# An Antibody Fv Against a CdiI Immunity Protein, Mutation by Mutation

The target is the CdiI immunity protein domain-containing protein from Enterobacterales.

Target sequence: MKDINVFGLDSLIALYFGQNYDLFGSGESVEAQIDAWIADTPPALRHGLIGDIDQFTEESDNLEEDFENRYGAEFSTELWDTTPVDFLSLLKKKVTSSLS

Starting antibody Fv, heavy chain (HC) and light chain (LC), each numbered sequentially from its first residue: VH: EVQLQQSGAELVKPGASVKLSCTASGFDLTDYAIHWVKQRPEQGLEWIGRIRSRNGWIRYDPKFQGKATITADTSSNSAYLQVSSLTSEDTAVYYCARSYKVRNLLHYWGQGTSVTVSS VL: DIQMTQTTSSLSASLGDRVTISCRASQDISNYVNWYQQKPDGTVKLLIYYASRLLSGVPSRFSGSGSGTDYSLTISNLEQEDVATYFCQQNYKNLFTFGGGTKLEIK

A model of the two together, with the target as the first chain:
């Protein structure tokens, strides 16, 4: 798991959901942070993010455990009222919609 | 003003259980995580666990699994810690603390509740 | 489990001194370390989070530093109100541990 290249996903989480999340969005909700990322991100990188989500999901044997191992230090999904599965699903849905 | 008001001191017998309360004022309990911390006399701090009351999500330190039970009542804006099968090692001050926004930090602390386990 | 070690349990200093309290983690914790102050009356407050970020309202004479496994809290220009026990704490993953504390006294 730790050798996969999902740079777009890593960057989104580190910046928009990490220790400085409120420099990048309002922090009101997961949706608000995703909307802020979409507004800041050109379409090519949005397509890259969808690919990263698919790769992370496909390569994972236990999605919740793998997500928490990779991102749990900087992103506590429970405090954002979400789960790894729900977060990735919502993220993919909203970014895909932004490309239509 | 943000406050966490904890219940009063407890003197309890070995083998019993105790249920401690932590009532929030100045904020909605469902918007934050509430943590519980134990401090034995003349000793350091031990994290027991936390609850995200909006969804009922709870995490425990493995040392307290089966010993501690964390709950919340959103209608009374309160969190609770129950400690079961009390022994002298459970004699401690128990603190509750609120998270710092969506960060797992112990931002605002209650005043502590002293529990004494005595035969 | 990640262990946090504060080797100095007690420290004595004079008003106006600069003191440094050390904390060592058993593994790299990537700056996920926080510092708490416990006054003699039991009152606890957060001072610094993410190794070096000063919480709003905390005096600027407090600062945090370090990286990897080695972290420290510095108090410049020591004041009487700084008499307290200082704890480091890691929040690197979902299992949080505290150092044993360093009790600061004014001589």
């Amino acid at each position: 798991m730790k050798d996969i290249n999902v740079f777009g996903l890593d960057s989104l989480i580190a910046l928009y959901f990490g220790q400085n999340y409120d420099l990048f969005g309002s922090g009101e909700s997961v949706e608000a942070q995703i909307d802020a990322w979409i507004a800041d991100t050109p379409p090519a990188l949005r397509h890259g993010l969808i690919g990263d989500i698919d790769q992370f999901t496909e390569e994972s044997d236990n999605l919740e455990e793998d997500f928490e191992n990779r991102y749990g230090a900087e992103f506590s999904t429970e405090l954002w009222d979400t789960t790894p599965v729900d977060f990735l699903s919502l993220l993919k849905k909203k970014v895909t919609s932004s490309l239509s | 003003e943000v406050q966490l008001q904890q219940s009063g001191a407890e003197l309890v017998k070995p083998g019993a259980s105790v249920k401690l309360s932590c009532t929030a004022s100045g904020f909605d309990l469902t918007d934050y995580a509430i943590h519980w911390v134990k401090q034995r006399p003349e000793q350091g701090l031990e994290w027991i666990g936390r609850i995200r009351s909006r969804n009922g999500w709870i995490r425990y330190d493995p040392k307290f699994q089966g010993k501690a039970t964390i709950t919340a009542d959103t209608s009374s804006n309160s969190a609770y810690l129950q400690v079961s099968s009390l022994t002298s090692e459970d004699t401690a001050v128990y603190y509750c603390a609120r998270s710092y926004k969506v960060r797992n930090l112990l931002h605002y602390w209650g005043q502590g509740t002293s529990v004494t386990v005595s035969s | 489990d990640i262990q946090m070690t504060q080797t100095t349990s007690s420290l004595s200093a004079s008003l106006g001194d600069r003191v440094t309290i050390s904390c060592r983690a058993s593994q790299d914790i990537s700056n996920y370390v926080n510092w708490y102050q416990q006054k003699p009356d039991g009152t606890v407050k957060l001072l610094i989070y993410y190794a070096s970020r000063l919480l709003s309202g905390v005096p600027s004479r407090f600062s945090g530093s370090g990286s990897g496994t080695d972290y420290s809290l510095t108090i410049s220009n020591l004041e009487q109100e700084d008499v307290a026990t200082y704890f480091c704490q890691q929040n690197y993953k979902n299992l949080f541990t505290f150092g044993g504390g360093t009790k600061l006294e004014i001589k």

Every structure and every binding effect described here comes from computation; none has been measured at the bench.

## Round 1: HC R52S and HC N104G

The first round pairs two mutations, R52S in CDR-H2 and N104G in CDR-H3. Together they are predicted to diminish binding by a large margin, so the starting design remains the incumbent. In that design, HC R52 forms a salt bridge with the target's D81, hydrogen-bonds to the backbone of E78 and L79, and packs against both. HC N104 hydrogen-bonds to the target's S76 and rests on L79. With both residues changed, the model no longer places the antibody reliably, so the new contacts cannot be read. Serine has no charge to offer D81, which probably hurts, but the pair does not show how much each mutation contributes.

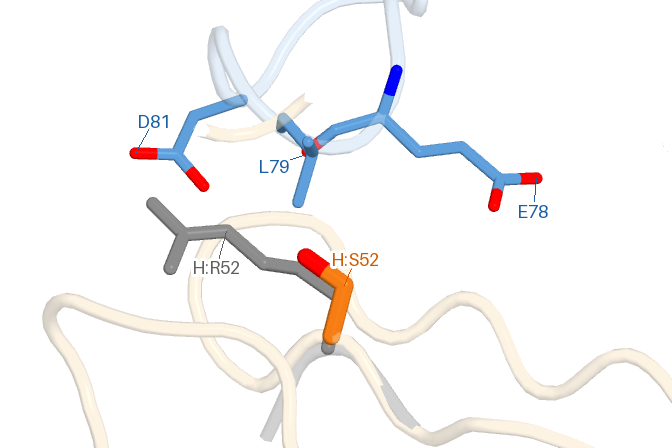
HC R52S, with the old side chain in gray, the new one in orange and the target's E78, L79 and D81 in blue; the variant is laid onto the earlier design's pose. Here and below, any dashes link polar atoms that lie close in one sampled model; the text follows the consensus of the predictions, so the two can differ.

## Round 2: HC N55R and LC N94H

This round combines N55R in CDR-H2 with N94H in CDR-L3. The pair is predicted to boost binding greatly, and both mutations carry forward into a new incumbent. HC N55 has only marginal contact with the target's D81, whereas R55 hydrogen-bonds to that residue's backbone. LC N94 already hydrogen-bonds to the target's E68, and H94 keeps that bond. The visible gain is therefore on the heavy chain, where a longer, positively charged side chain likely suits an acidic surface. Still, the two mutations arrive together, and this round alone cannot divide the credit.

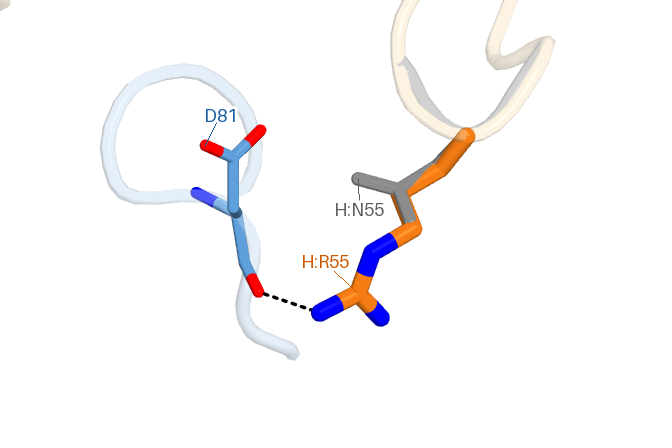
HC N55R beside the target's D81.

## Round 3: LC Y32E

Y32E places an acid in CDR-L1. It is predicted to diminish binding severely, and the incumbent is unchanged. LC Y32 packs against the target's Q19, A73 and E74. With glutamate there, the model finds no dependable placement for the antibody. A plausible reason is that the mutation swaps an aromatic surface for a negative charge close to the target's own acidic E74.

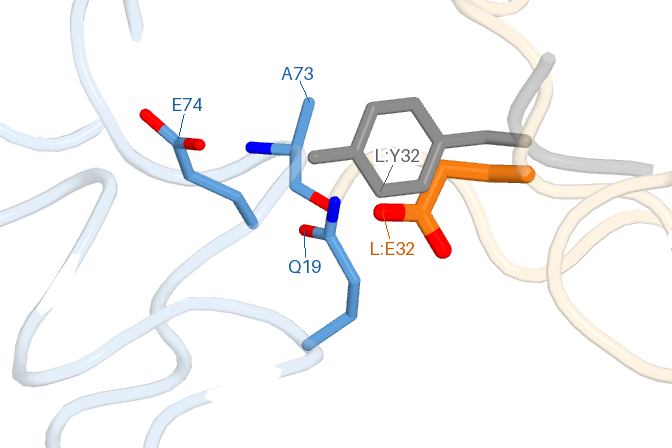
LC Y32E with the target's Q19, A73 and E74.

## Round 4: HC A33G and LC R53D

Here A33G in CDR-H1 is joined by R53D in CDR-L2. Binding is predicted to fall sharply, and neither mutation is kept. LC R53 hydrogen-bonds to the backbone of the target's Q19 and to N20; D53 holds no steady contact with the target. HC position 33 barely changes, with only slight contact to L79 before and after. HC R103 also stops packing on the target's Y21. The lost light-chain bonds are the likelier cause, though the pairing leaves A33G's share unknown.

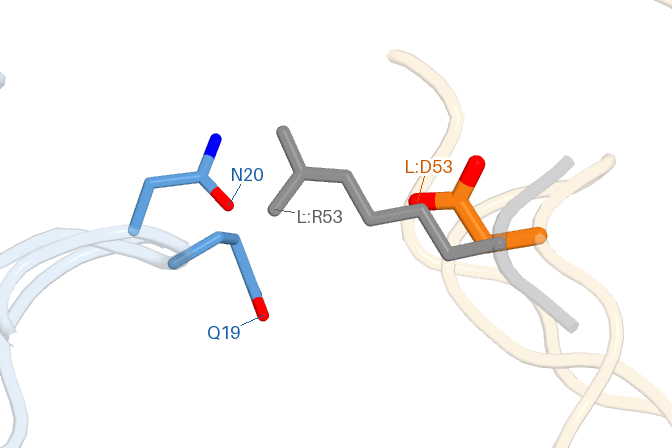
LC R53D with the target's Q19 and N20.

## Round 5: LC Y50V

Y50V trims an aromatic residue in CDR-L2 to a small aliphatic one. The mutation is predicted to diminish binding, by a clear but not drastic amount, and the incumbent stands. Both Y50 and V50 pack on the target's Q19. The variant even gains contacts elsewhere: HC R55 forms a salt bridge with D86, LC R53 forms one with D22, and LC Y32 hydrogen-bonds to the backbone of A73. The contacts do not explain this loss, which is a reminder that a longer contact list need not mean stronger predicted binding.

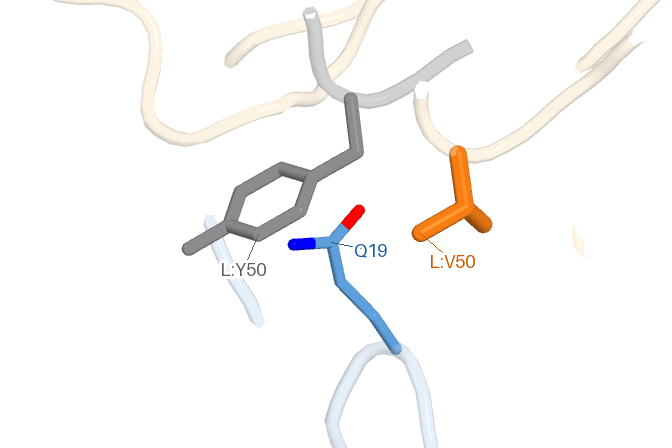
LC Y50V beside the target's Q19.

## Round 6: HC N104G

N104G returns, this time alone and in the current incumbent. It is predicted to diminish binding by a wide margin, so N104 stays. In this incumbent, N104 packs on the target's L79 but no longer shows the hydrogen bond to S76 seen in the starting design. With glycine, the predicted placement becomes unreliable. Removing the side chain removes whatever it offers L79, and that may be enough to unsettle this part of CDR-H3.

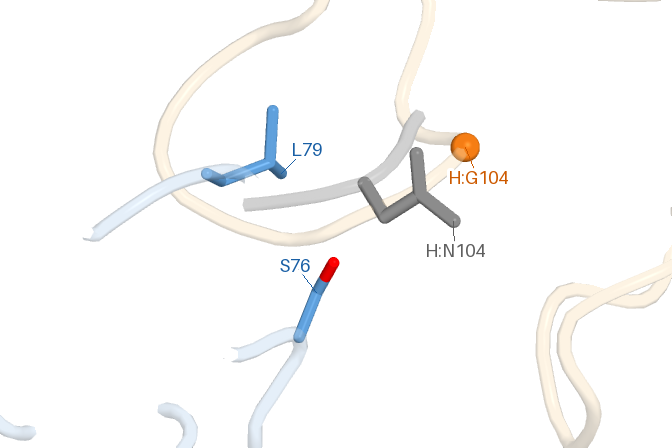
HC N104G, laid onto the earlier design's pose, with the target's S76 and L79.

## Round 7: HC N104G and LC Y32G

The same heavy-chain mutation is now combined with Y32G in CDR-L1. The double mutant is predicted to diminish binding drastically, and the incumbent is retained. The change removes N104's packing on L79 along with LC Y32's packing on Q19, A73 and E74, and no trustworthy pose emerges. Since N104G alone already brings a large predicted loss, this round says little about what Y32G does by itself.

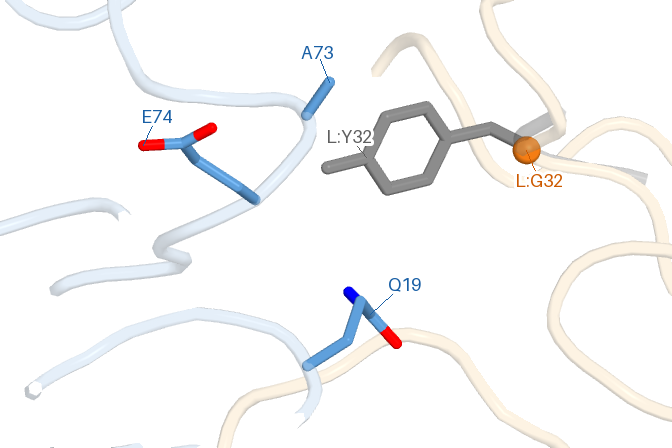
LC Y32G, laid onto the earlier design's pose, with the target's Q19, A73 and E74.

## Round 8: HC R103L

R103L replaces a charged CDR-H3 residue with a greasy one. A large drop in binding is predicted, and R103 remains. That arginine forms a salt bridge with the target's D22, hydrogen-bonds to the backbone of Q19 and packs on Y21. The leucine variant has no reliable predicted pose. Leucine can make neither the salt bridge nor the hydrogen bond, which probably accounts for much of the damage.

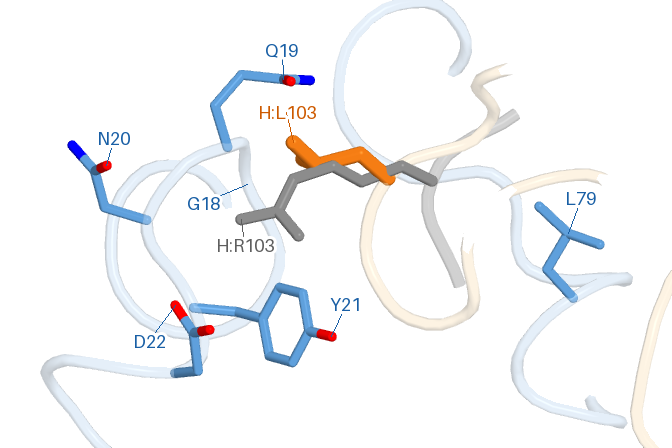
HC R103L, laid onto the earlier design's pose, with the target's G18, Q19, N20, Y21, D22 and L79.

## Round 9: HC R52K

R52K keeps the positive charge in CDR-H2 but changes the group that carries it. Even so, it is predicted to diminish binding heavily, and the incumbent holds. R52 bridges to the target's D81 and hydrogen-bonds to the backbone of E78 and L79. K52 instead pairs with E68, hydrogen-bonds to S76 and to the backbone of G72, and packs on E68 and E78, while the whole antibody shifts. In the new pose, HC R50 exchanges its salt bridge with E78 for one with E68, and HC R55 exchanges its bond to D81's backbone for a salt bridge with E64. HC W57 no longer packs on E78, although HC Y32 now packs on L79. Positive charge alone, it seems, does not replace arginine here.

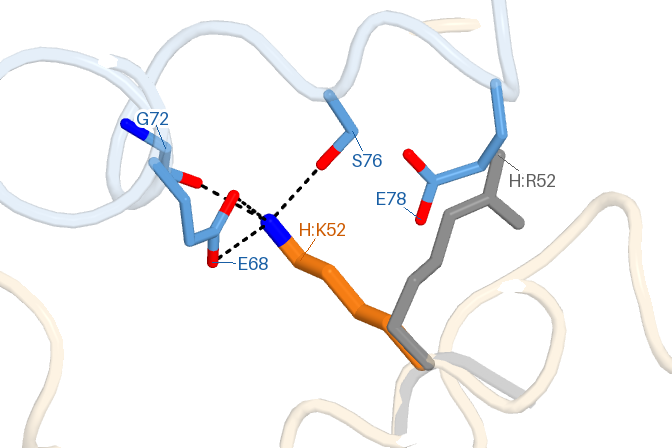
HC R52K with the target's E68, G72, S76 and E78; the old binder is laid onto the new pose.

## Round 10: HC R52Y and HC R54L

Two CDR-H2 arginines change at once, R52 to tyrosine and R54 to leucine. The combination is predicted to diminish binding plainly, and the incumbent keeps both arginines. Y52 still packs on and hydrogen-bonds to the target's D81, but the contacts with E78 and L79 disappear. R54 packs on D81 and forms a salt bridge with it; L54 only grazes it. HC R55 partly compensates, trading its bond to D81's backbone for a salt bridge with the same residue. Losing two positive charges beside an acid likely costs binding, but the share of each mutation is unresolved.

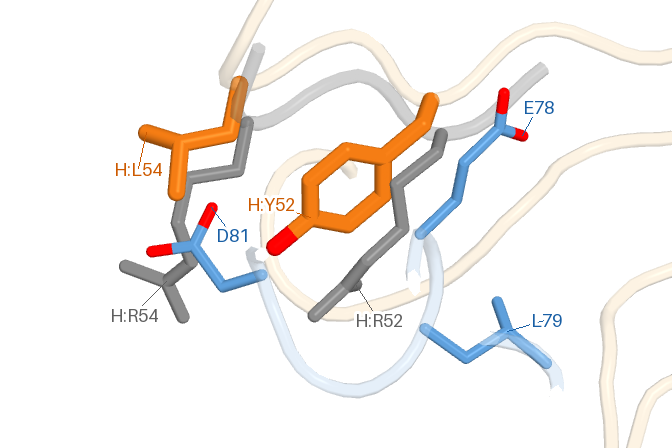
HC R52Y and R54L with the target's E78, L79 and D81.

## Round 11: HC A33V

A33V adds a little bulk in CDR-H1. It is predicted to diminish binding strongly, and alanine stays. A33 touches the target's L79 only lightly, yet with valine the model loses its confident placement. The extra size may be poorly tolerated here, though without a dependable pose this remains a guess.

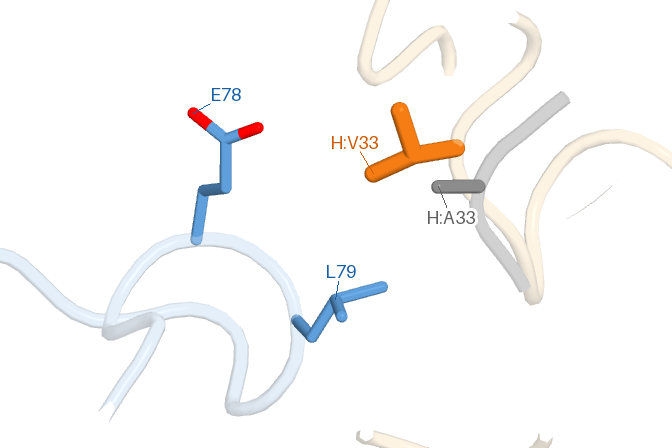
HC A33V with the target's E78 and L79.

## Round 12: HC R55L

R55L tests one of the two mutations that entered in round 2. Binding is predicted to diminish greatly, so R55 is kept. The arginine hydrogen-bonds to the backbone of the target's D81; L55 merely packs against that residue. Leucine has neither charge nor hydrogen-bonding ability in its side chain, a likely reason for the loss. The result supports arginine at position 55, although it does not measure N55R directly.

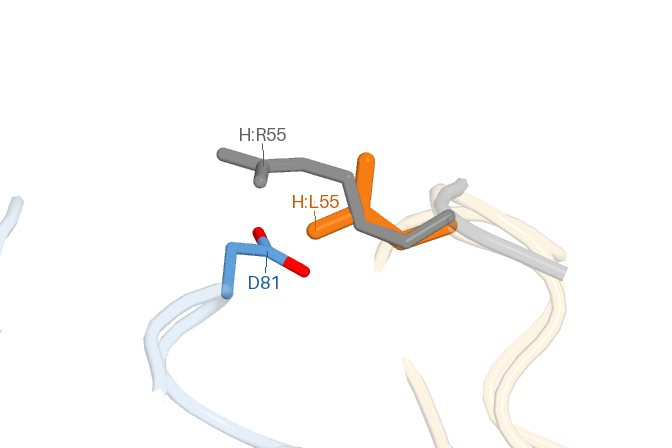
HC R55L beside the target's D81.

## Round 13: HC W57F

W57F exchanges one aromatic residue in CDR-H2 for a smaller one. This mutation is predicted to boost binding clearly, and F57 joins R55 and LC H94 in the new incumbent. Both W57 and F57 pack on the target's E78, D81, T82 and T83. Around them, HC R55 gains a salt bridge with D86, while HC R52 loses its hydrogen bond to the backbone of E78 and HC R103 stops packing on Y21. The smaller ring appears sufficient for this surface, and the new salt bridge may help.

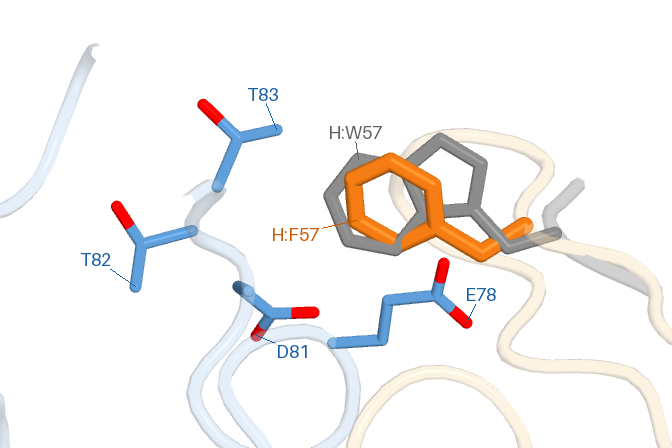
HC W57F with the target's E78, D81, T82 and T83.

## Round 14: HC N104F

N104F puts a large aromatic residue in CDR-H3. It is predicted to diminish binding by a large amount, leaving the incumbent as it was. N104 packs on the target's L79; F104 packs on both L79 and S76, and HC R103 regains its packing on Y21. In exchange, HC A33 and HC V102 lose their packing on L79. The bulky ring probably displaces its neighbors from that leucine.

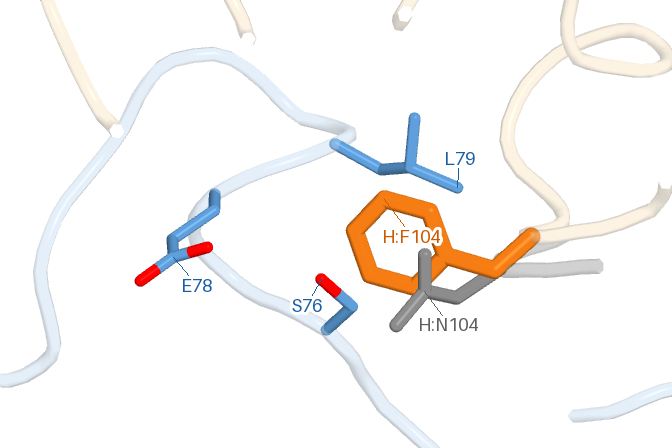
HC N104F with the target's S76, E78 and L79.

## Round 15: LC Y32A

Y32A removes the CDR-L1 aromatic ring without adding charge. The mutation is predicted to diminish binding, though less severely than Y32E, and tyrosine stays. Y32's packing on the target's Q19, A73 and E74 vanishes, and A32 makes no steady contact. HC R103 gains packing on Y21 and LC H94 gains packing on E68, but these evidently do not compensate. The lost aromatic surface is the probable cause.

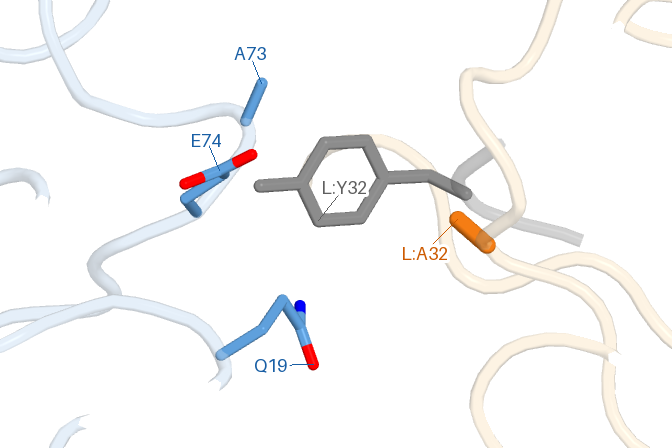
LC Y32A with the target's Q19, A73 and E74.

## The final design

The best design overall is the round 13 incumbent, which carries HC N55R, HC W57F and LC N94H. Its binding is predicted to be far better than that of the starting antibody.

Final antibody Fv, HC and LC: VH: EVQLQQSGAELVKPGASVKLSCTASGFDLTDYAIHWVKQRPEQGLEWIGRIRSRRGFIRYDPKFQGKATITADTSSNSAYLQVSSLTSEDTAVYYCARSYKVRNLLHYWGQGTSVTVSS VL: DIQMTQTTSSLSASLGDRVTISCRASQDISNYVNWYQQKPDGTVKLLIYYASRLLSGVPSRFSGSGSGTDYSLTISNLEQEDVATYFCQQNYKHLFTFGGGTKLEIK

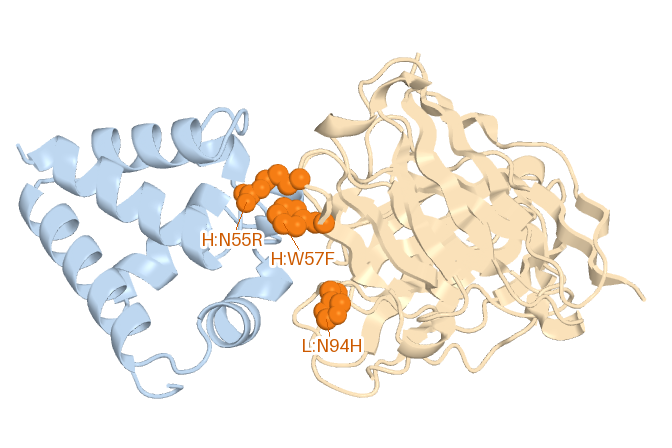
The whole final complex, with the target in pale blue, the binder in pale orange and the side chains that differ from the start as orange spheres.

## What this target wants from a binder

The predictions favor a CDR-H2 rich in arginine, facing the target's acidic residues E68, E78, D81 and D86. HC R52 is the clearest case, since even lysine is predicted to be much worse. R55 is favored over leucine, while R54 was tested only alongside R52Y. R50 and R59 also form salt bridges but were never mutated. At position 57, an aromatic side chain suits the surface around D81, T82 and T83, with phenylalanine preferred to tryptophan.

Near the target's L79, fit matters more than bulk. HC N104 loses out to both glycine and phenylalanine, and HC A33 is best not enlarged to valine. HC R103 should keep its charge for D22.

On the light chain, the predictions favor tyrosine at position 32, against Q19, A73 and E74, and at position 50, against Q19. R53 looks useful for its bonds to Q19 and N20, but it was tested only together with A33G. The benefit of H94 is likewise unproven on its own.

What to avoid follows from this: acidic side chains facing the target's acids, greasy replacements for the arginines at HC 55 and 103, and changes of size at HC N104.